Mutating a nanobody against a sand fly acyl-CoA-binding protein homolog

The target is an acyl-CoA-binding protein homolog from Phlebotominae: MSLDEKFNEAAKTAREISDKVTKEEWMEVYALYKQATEGDNYRGRPSMGDIRGKALWQAWFNLIGMDQCEAKEKYITFVEQLCQVHRTNLN

The starting nanobody is: QVQLVESGGGLVQAGGSLRLSCAASGFTFSYSDLYWYRQAPGKEREWVAAIELRSGLTEYADSVKGRFTISRDNAKNTVYLQMNSLKPEDTAVYYCYVWGKDDYWGQGTQVTVSA

Backbone model:
Amino acid sequence: MSLDEKFNEAAKTAREISDKVTKEEWMEVYALYKQATEGDNYRGRPSMGDIRGKALWQAWFNLIGMDQCEAKEKYITFVEQLCQVHRTNLN
Amino acid sequence: QVQLVESGGGLVQAGGSLRLSCAASGFTFSYSDLYWYRQAPGKEREWVAAIELRSGLTEYADSVKGRFTISRDNAKNTVYLQMNSLKPEDTAVYYCYVWGKDDYWGQGTQVTVSA
């Protein structure tokens, strides 16, 4: 499978486990996805009153300079790790 | 782990001032923002002010801008909310909150502003 095909499959998997991941884990999933699909975060900083929006914006902003292909690879790896961890924790 | 303890609430007349404190332990500063929320009886909990602990950057809800000031003392792991020109509509339980792996809320401190 191509990198883009693997990335798209990882995105489907992330959606399937989204209700099982922590807020911190989800912020990393979101940040890597945005870096992989849009590149560096050039959007204005949200109000801190938008607590979730600011946290997500910051997580993506912290990846400034990461190459989009690198972000795809990191995304795929991280989603696979989360899937293994949370499937094991279903006992 | 993170523990948050609010203090400084009380009864005050309209136009008066109070200073709230939020003492934190087990607190990390890497991605942490500290928030003040409030909840009046029968209403949803609402954001009041925030501070980005690593930089000191602050932000306020429109309803409190110019009247409330949030500050920090990182040596004491404490955040303050100075509330001036208090109004009856500021009456609420005030909570501090830290965004992180788990949501960390304090138990709250009551502020009552009489007309």

All structures and binding outcomes here are computed predictions, and none comes from an assay.

The first trial puts glutamate in place of Asp33 and isoleucine in place of Tyr35 in the nanobody's CDR1 loop, and leucine in place of Tyr97 in CDR3 (numbering runs sequentially along each chain). The predicted grip on the target is looser than before. The mutations lengthen an acid and trade aromatic rings for aliphatic side chains, but neither design can be placed reliably on the target, so contacts offer no explanation. The starting design remains the baseline.

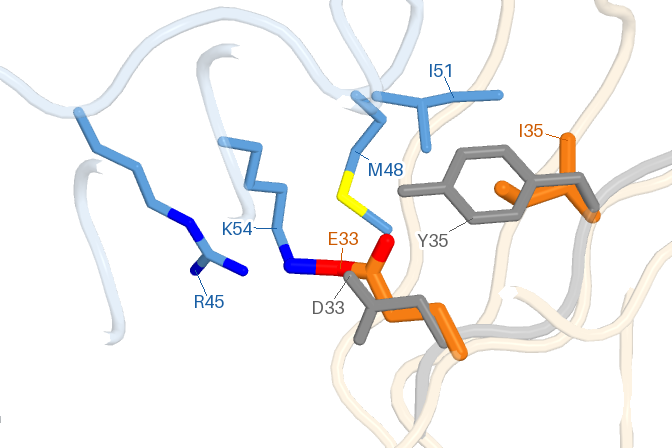
Glutamate at 33 and isoleucine at 35 with the target's Arg45, Met48, Ile51 and Lys54; old side chains are gray, new ones orange and target residues blue. These views use one predicted model apiece and draw its polar contacts as dashes; the description keeps to bonds found in a majority of the models.

The second trial puts serine in place of Leu57 in CDR2. Against the baseline, predicted binding is a tie. Exchanging a greasy side chain for a small polar one leaves the binding position just as uncertain, and the leucine stays.

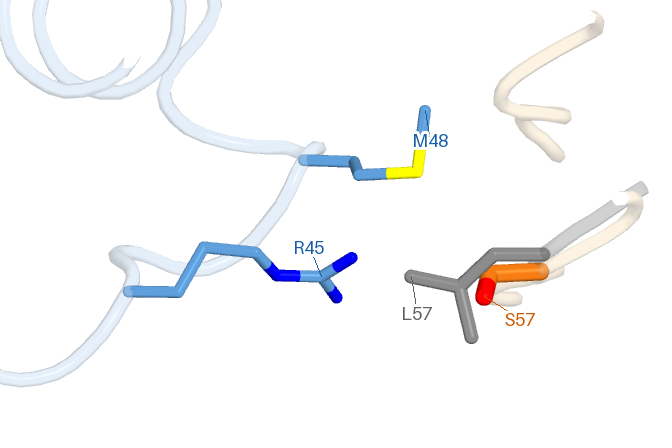
Serine in place of Leu57, with the target's Arg45 and Met48.

The third trial changes CDR3, with glutamate in place of Trp99 and tryptophan in place of Asp103. The pair is predicted to reduce affinity. The loop in effect shuffles a large ring and a negative charge between positions. With no dependable model of either complex, the loss can't be traced to a contact, and both mutations are dropped.

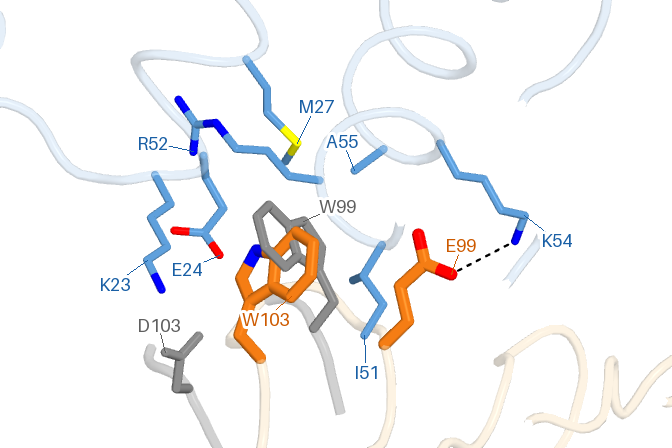
Glutamate at 99 and tryptophan at 103, with target residues including Lys23, Met27, Ile51 and Arg52.

The fourth trial puts valine in place of Glu59 in CDR2. The modelled hold on the target loosens. Valine has neither glutamate's charge nor its ability to accept hydrogen bonds, which may matter, though the binding position is still too uncertain to say. Glu59 stays.

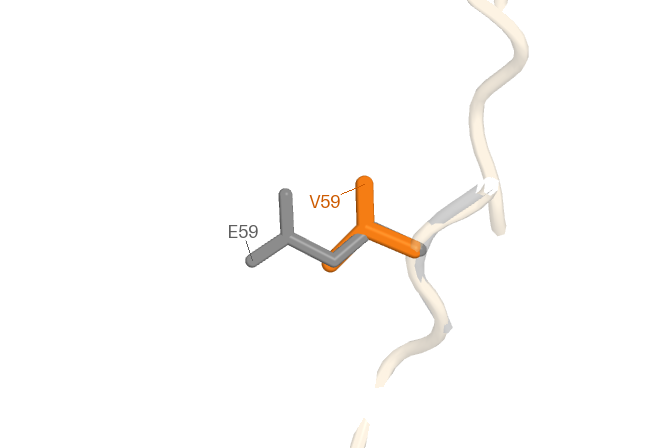
Valine in place of Glu59, with the old binder laid onto the new pose and no target residue close enough to draw.

The fifth trial combines glutamate in place of Asp33 in CDR1, aspartate in place of Ser55 in CDR2 and phenylalanine in place of Trp99 in CDR3. In predicted binding, the advantage goes to the baseline. The added charge and smaller ring bring no settled interface, and the effects of the three mutations can't be separated. None is kept.

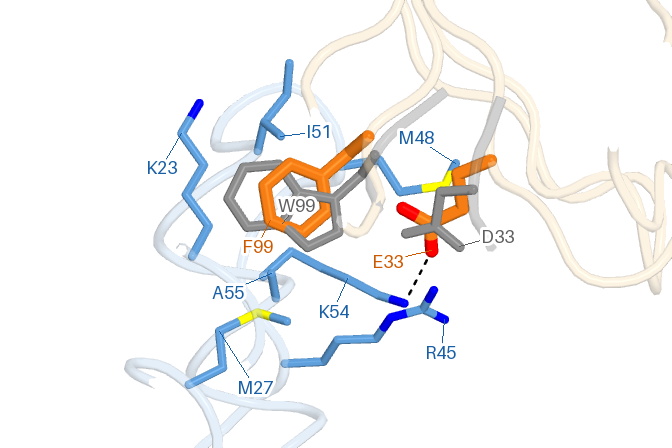
Phenylalanine at 99 and glutamate at 33, with target residues including Met27, Met48, Ile51 and Lys54.

The sixth trial puts leucine in place of Tyr31 in CDR1 and tyrosine in place of Trp99 in CDR3. The pair is predicted to enhance affinity greatly. For the first time, the nanobody takes up a credible position. Tyr99 nestles against the target's Lys23, Met27, Ile51, Arg52 and Ala55, a helical patch where hydrophobic side chains and the long stems of basic ones suit an aromatic ring. Leu31 makes no lasting contact. That makes Tyr99 the more obvious contributor, but removing the ring at 31 could matter too. Both mutations enter the baseline.

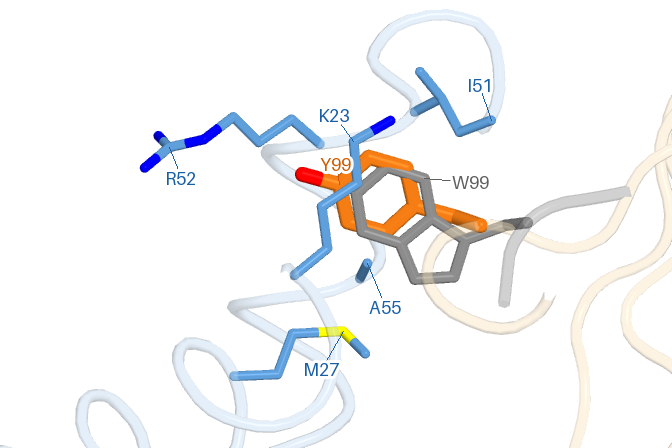
Tyrosine in place of Trp99, with the target's Lys23, Met27, Ile51, Arg52 and Ala55.

The seventh trial puts tyrosine in place of Ser32 in CDR1. The predicted grip is tighter than before. The serine had no consistent contact, while the longer tyrosine just reaches the target's Glu24. Elsewhere, the nanobody's Asp103 loses its salt bridge to the target's Lys23. So light a touch hardly explains the gain, and the ring may instead help shape the loops. Tyr32 is carried forward.

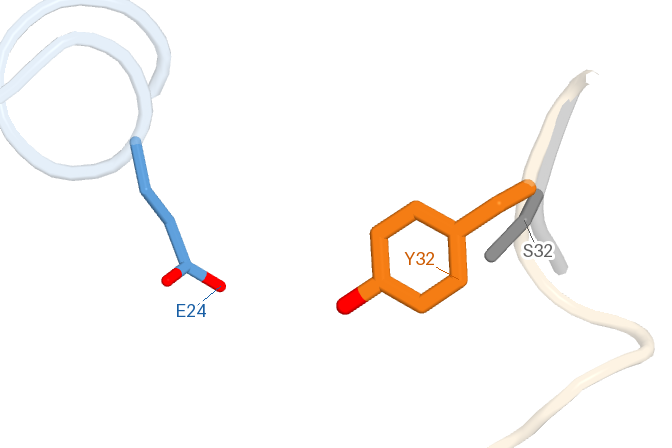
Tyrosine in place of Ser32, with the target's Glu24.

The eighth trial puts histidine in place of Tyr35 in CDR1 and lysine in place of Glu59 in CDR2. Predicted binding favors the baseline by a wide margin. Both original residues hydrogen-bond to the backbone of the target's Met48 and lie against that residue. Tyr35 also meets the target's Ile51, and Glu59 hydrogen-bonds to its Ser47. The variant has no reliable placement. Histidine may be too short to stand in for tyrosine, and lysine can't accept hydrogen bonds as glutamate does, so either could be responsible. Neither is kept.

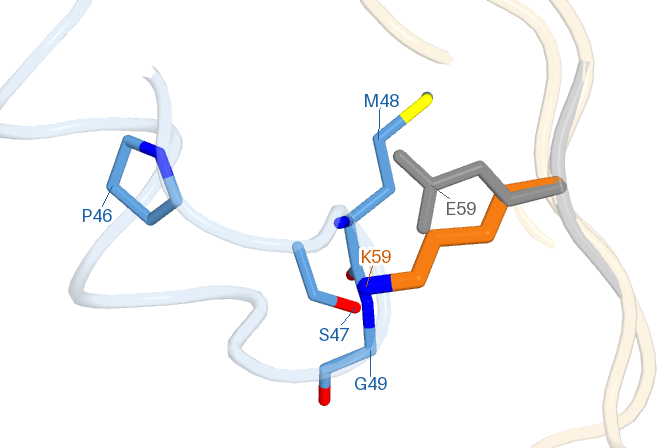
Lysine in place of Glu59, laid onto the earlier design's pose, with the target's Pro46, Ser47, Met48 and Gly49.

The ninth trial puts glycine in place of Leu57 in CDR2 and asparagine in place of Asp102 in CDR3. The pair comes out affinity-neutral in the prediction. Leu57 grazed the target's Arg45 and Met48, glycine grazes only Met48, and position 102 has no regular partner either way. The nanobody's Glu52 gains a salt bridge to the target's Arg45, with no net benefit. As the serine trial also suggests, the leucine seems dispensable, but the baseline is unchanged.

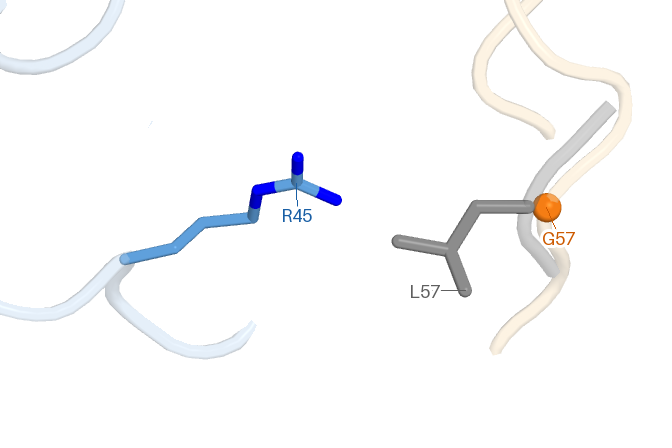
Glycine in place of Leu57, with the target's Arg45.

The tenth trial puts lysine in place of Gly100 in CDR3. The computed grip is far looser than before. The glycine sits lightly against the target's Lys23 and Glu24, whereas the variant finds no convincing position. Lysine might seem a natural partner for Glu24, but it could also crowd the site, repel Lys23 or disturb a backbone turn that needs glycine. Gly100 stays.

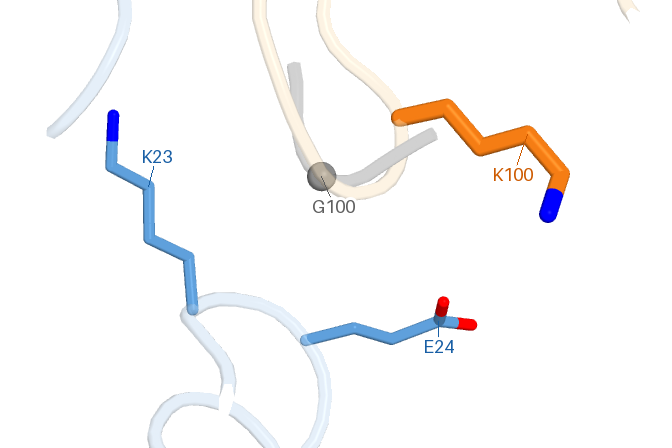
Lysine in place of Gly100, with the target's Lys23 and Glu24.

The eleventh trial changes CDR2, with isoleucine in place of Ala50 and methionine in place of Glu59. The baseline has a large advantage in predicted binding. Ala50 rests against the target's Met48, and Glu59 hydrogen-bonds to the same target loop. The variant can't be placed with confidence. Isoleucine may overfill the space by Met48, while methionine gives up glutamate's polar bonds, as valine and lysine did. Both mutations are discarded.

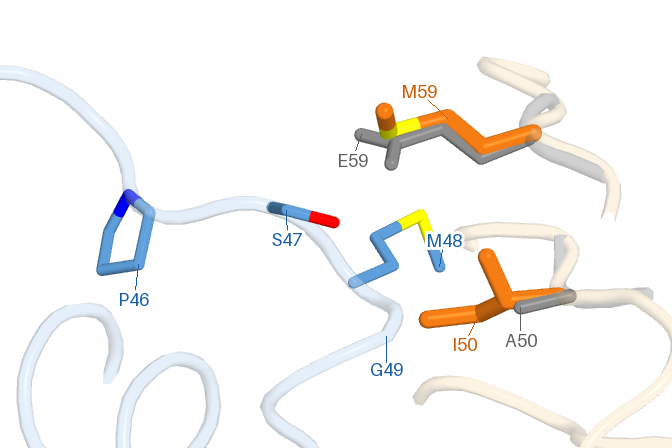
Methionine at 59 and isoleucine at 50, laid onto the earlier design's pose, with the target's Pro46, Ser47, Met48 and Gly49.

The twelfth trial puts proline in place of Leu53 and glycine in place of Leu57 in CDR2, with asparagine in place of Asp102 in CDR3. The set is predicted to enhance affinity. Leu53 had no stable partner, but Pro53 sits against the target's Gln58. Gly57 still only skims the target's Met48, and Asn102 stays clear. Elsewhere on the nanobody, Leu31 gains a backbone hydrogen bond to the target's Asn62, Asp33 closes against its Lys54 and Glu52 against its Arg45, while Tyr97 loses a hydrogen bond to its Lys23.

The other two mutations made no difference on their own in the ninth trial, so proline appears to be what tips the balance, at least in their company. Its rigid ring may hold CDR2 in a shape that fits the target. All three join the baseline.

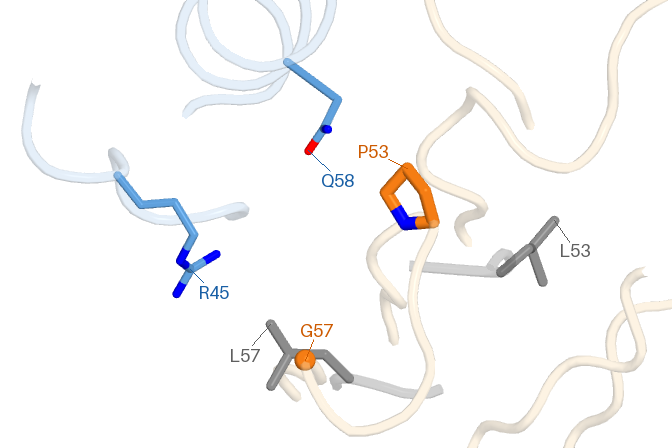
Glycine at 57 and proline at 53, with the target's Arg45 and Gln58.

The thirteenth trial puts arginine in place of Asp33 in CDR1 and methionine in place of Glu52 in CDR2. The predicted hold on the target is much weaker. Asp33 forms a salt bridge with the target's Lys54, Glu52 pairs with both Lys54 and Arg45, and each also lies against the target's Met48. The variant loses any clear placement. Reversing one charge and erasing the other probably leaves this basic patch facing repulsion where it had partners. Both acids stay.

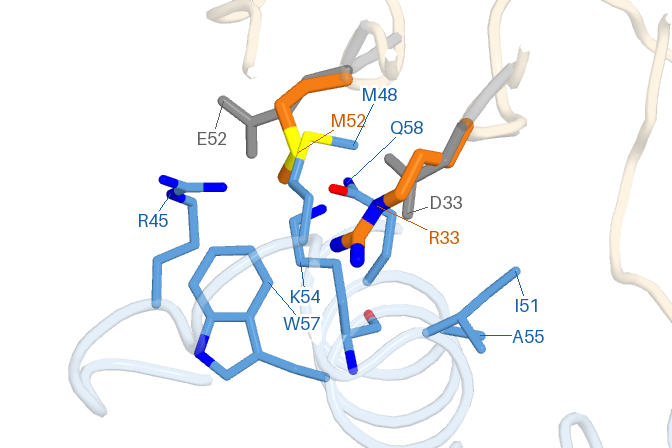
Arginine at 33 and methionine at 52, laid onto the earlier design's pose, with target residues including Arg45, Met48 and Lys54.

The fourteenth trial rewrites CDR3, with aspartate in place of Tyr99, arginine in place of Gly100 and tyrosine in place of Asn102. Predicted binding goes heavily the baseline's way. Tyr99 covered the patch around the target's Met27 and Ile51, Gly100 brushed its Lys23, Glu24 and Met27, and Asn102 had no firm contact. No trustworthy complex emerges for the variant. Aspartate is a poor match for a greasy surface, and arginine may repeat lysine's trouble at 100, though the blame can't be divided. None is kept.

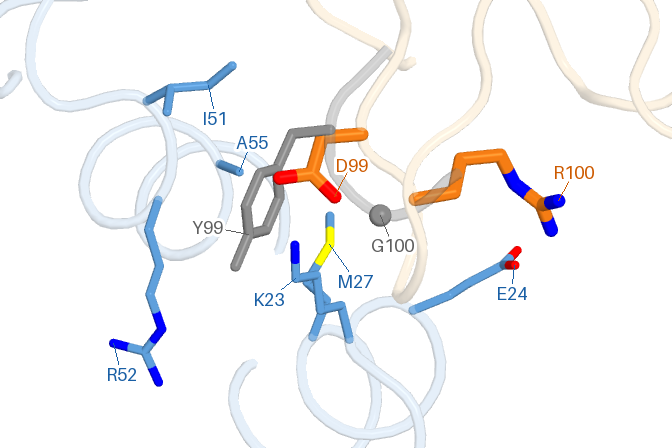
Aspartate at 99 and arginine at 100, laid onto the earlier design's pose, with target residues including Lys23, Glu24, Met27 and Ile51.

The fifteenth trial puts arginine in place of Ala50 and asparagine in place of Arg54 in CDR2, with isoleucine in place of Asn102 in CDR3. The set is predicted to reduce affinity sharply. Of the old residues, only Ala50 had a steady contact, with the target's Met48, and the variant's position is unresolved. A bulky cation in alanine's small space is the likeliest cause, although it isn't tested alone. The baseline stands.

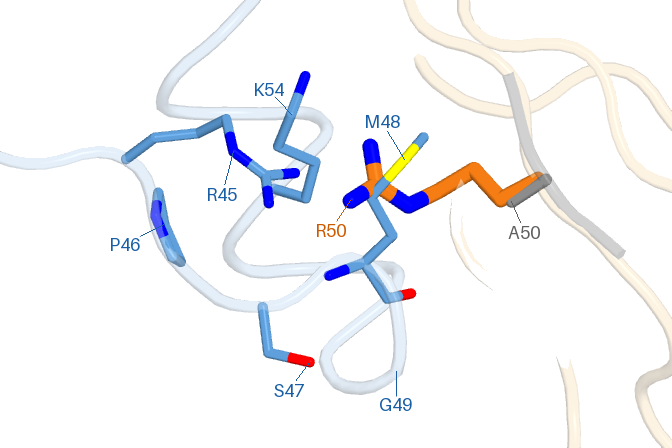
Arginine in place of Ala50, laid onto the earlier design's pose, with target residues including Arg45, Met48 and Lys54.

The sixteenth trial puts tyrosine in place of Glu52 in CDR2. The modelled grip is far looser than before. Glutamate bridged the target's Arg45 and Lys54 while touching its Met48, and with tyrosine the nanobody no longer docks reliably. This lone mutation shows that position 52 matters in its own right. Tyrosine and the earlier methionine are both uncharged, which suggests that the negative charge is what counts. Glu52 stays.

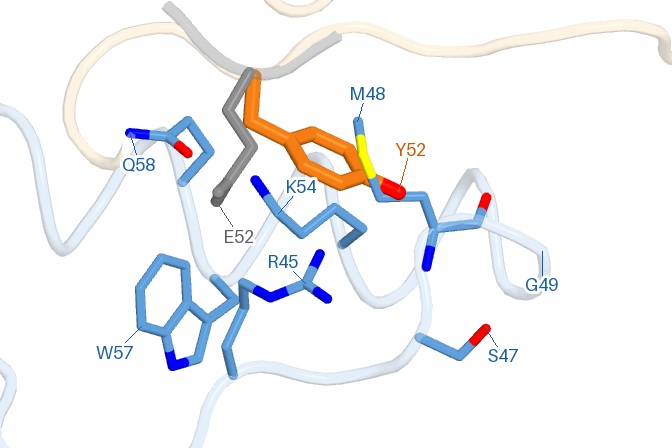
Tyrosine in place of Glu52, laid onto the earlier design's pose, with target residues including Arg45, Met48 and Lys54.

The seventeenth trial puts phenylalanine in place of Tyr99 in CDR3. The baseline has the advantage in predicted binding. Phenylalanine meets the same target residues as tyrosine: Lys23, Met27, Ile51, Arg52 and Ala55. The contacts therefore don't explain the loss, though the missing hydroxyl may suit the patch's charged rim. Tyr99 stays.

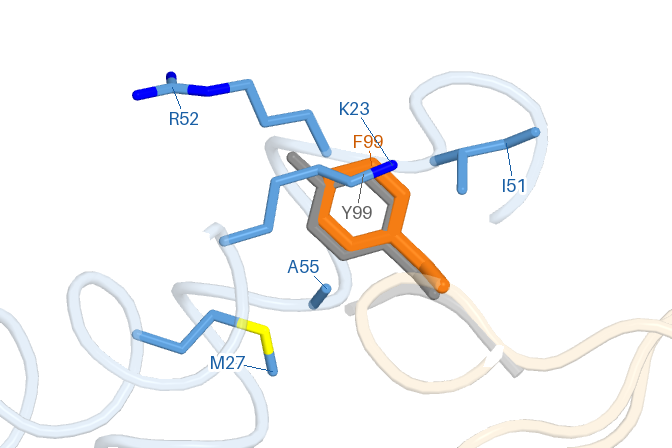
Phenylalanine in place of Tyr99, with the target's Lys23, Met27, Ile51, Arg52 and Ala55.

The best design overall is the one from the twelfth trial: QVQLVESGGGLVQAGGSLRLSCAASGFTFSLYDLYWYRQAPGKEREWVAAIEPRSGGTEYADSVKGRFTISRDNAKNTVYLQMNSLKPEDTAVYYCYVYGKNDYWGQGTQVTVSA

It differs from the start by Leu31, Tyr32, Pro53, Gly57, Tyr99 and Asn102. It is predicted to bind far better, with moderate confidence in the modelled interface.

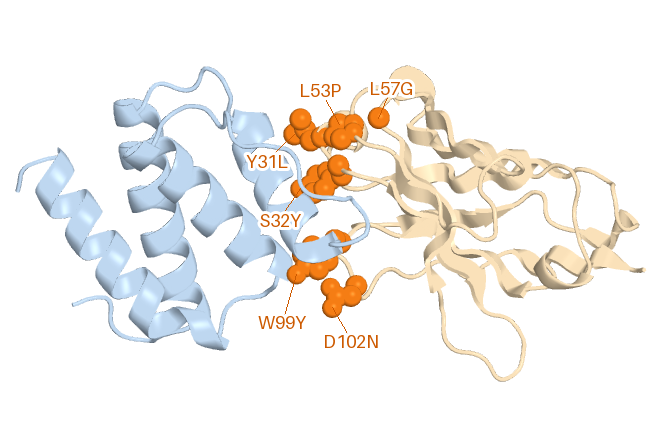
The final complex, with the target pale blue, the binder pale orange and side chains that differ from the start as orange spheres.

For this target, the predictions favor a binder that surrounds Met48 and answers the nearby positive charges with acids. On the nanobody, that means Asp33 facing the target's Lys54, Glu52 between its Lys54 and Arg45, and Glu59 pairing with its Arg45 while hydrogen-bonding to Ser47 and the Met48 backbone. The binder's Tyr35 and small Ala50 also enclose Met48, while its framework Trp47 lies against the target's Gly49.

On the target's helices, the predictions favor tyrosine at binder position 99, over the patch around Met27 and Ile51, with a glycine following it. The binder's Tyr97 adds contact with the target's Ile51, and its Lys101 forms a salt bridge with Glu24. At the edges, proline at 53 and tyrosine at 32 appear helpful, while 57 and 102 tolerate the modest changes tried there. The predictions argue against removing the acids at 52 or 59, putting a long basic side chain at 100, or replacing Tyr99, even with phenylalanine. Bulk at 50 and positive charge at 33 also look risky, though both were tried only alongside other mutations.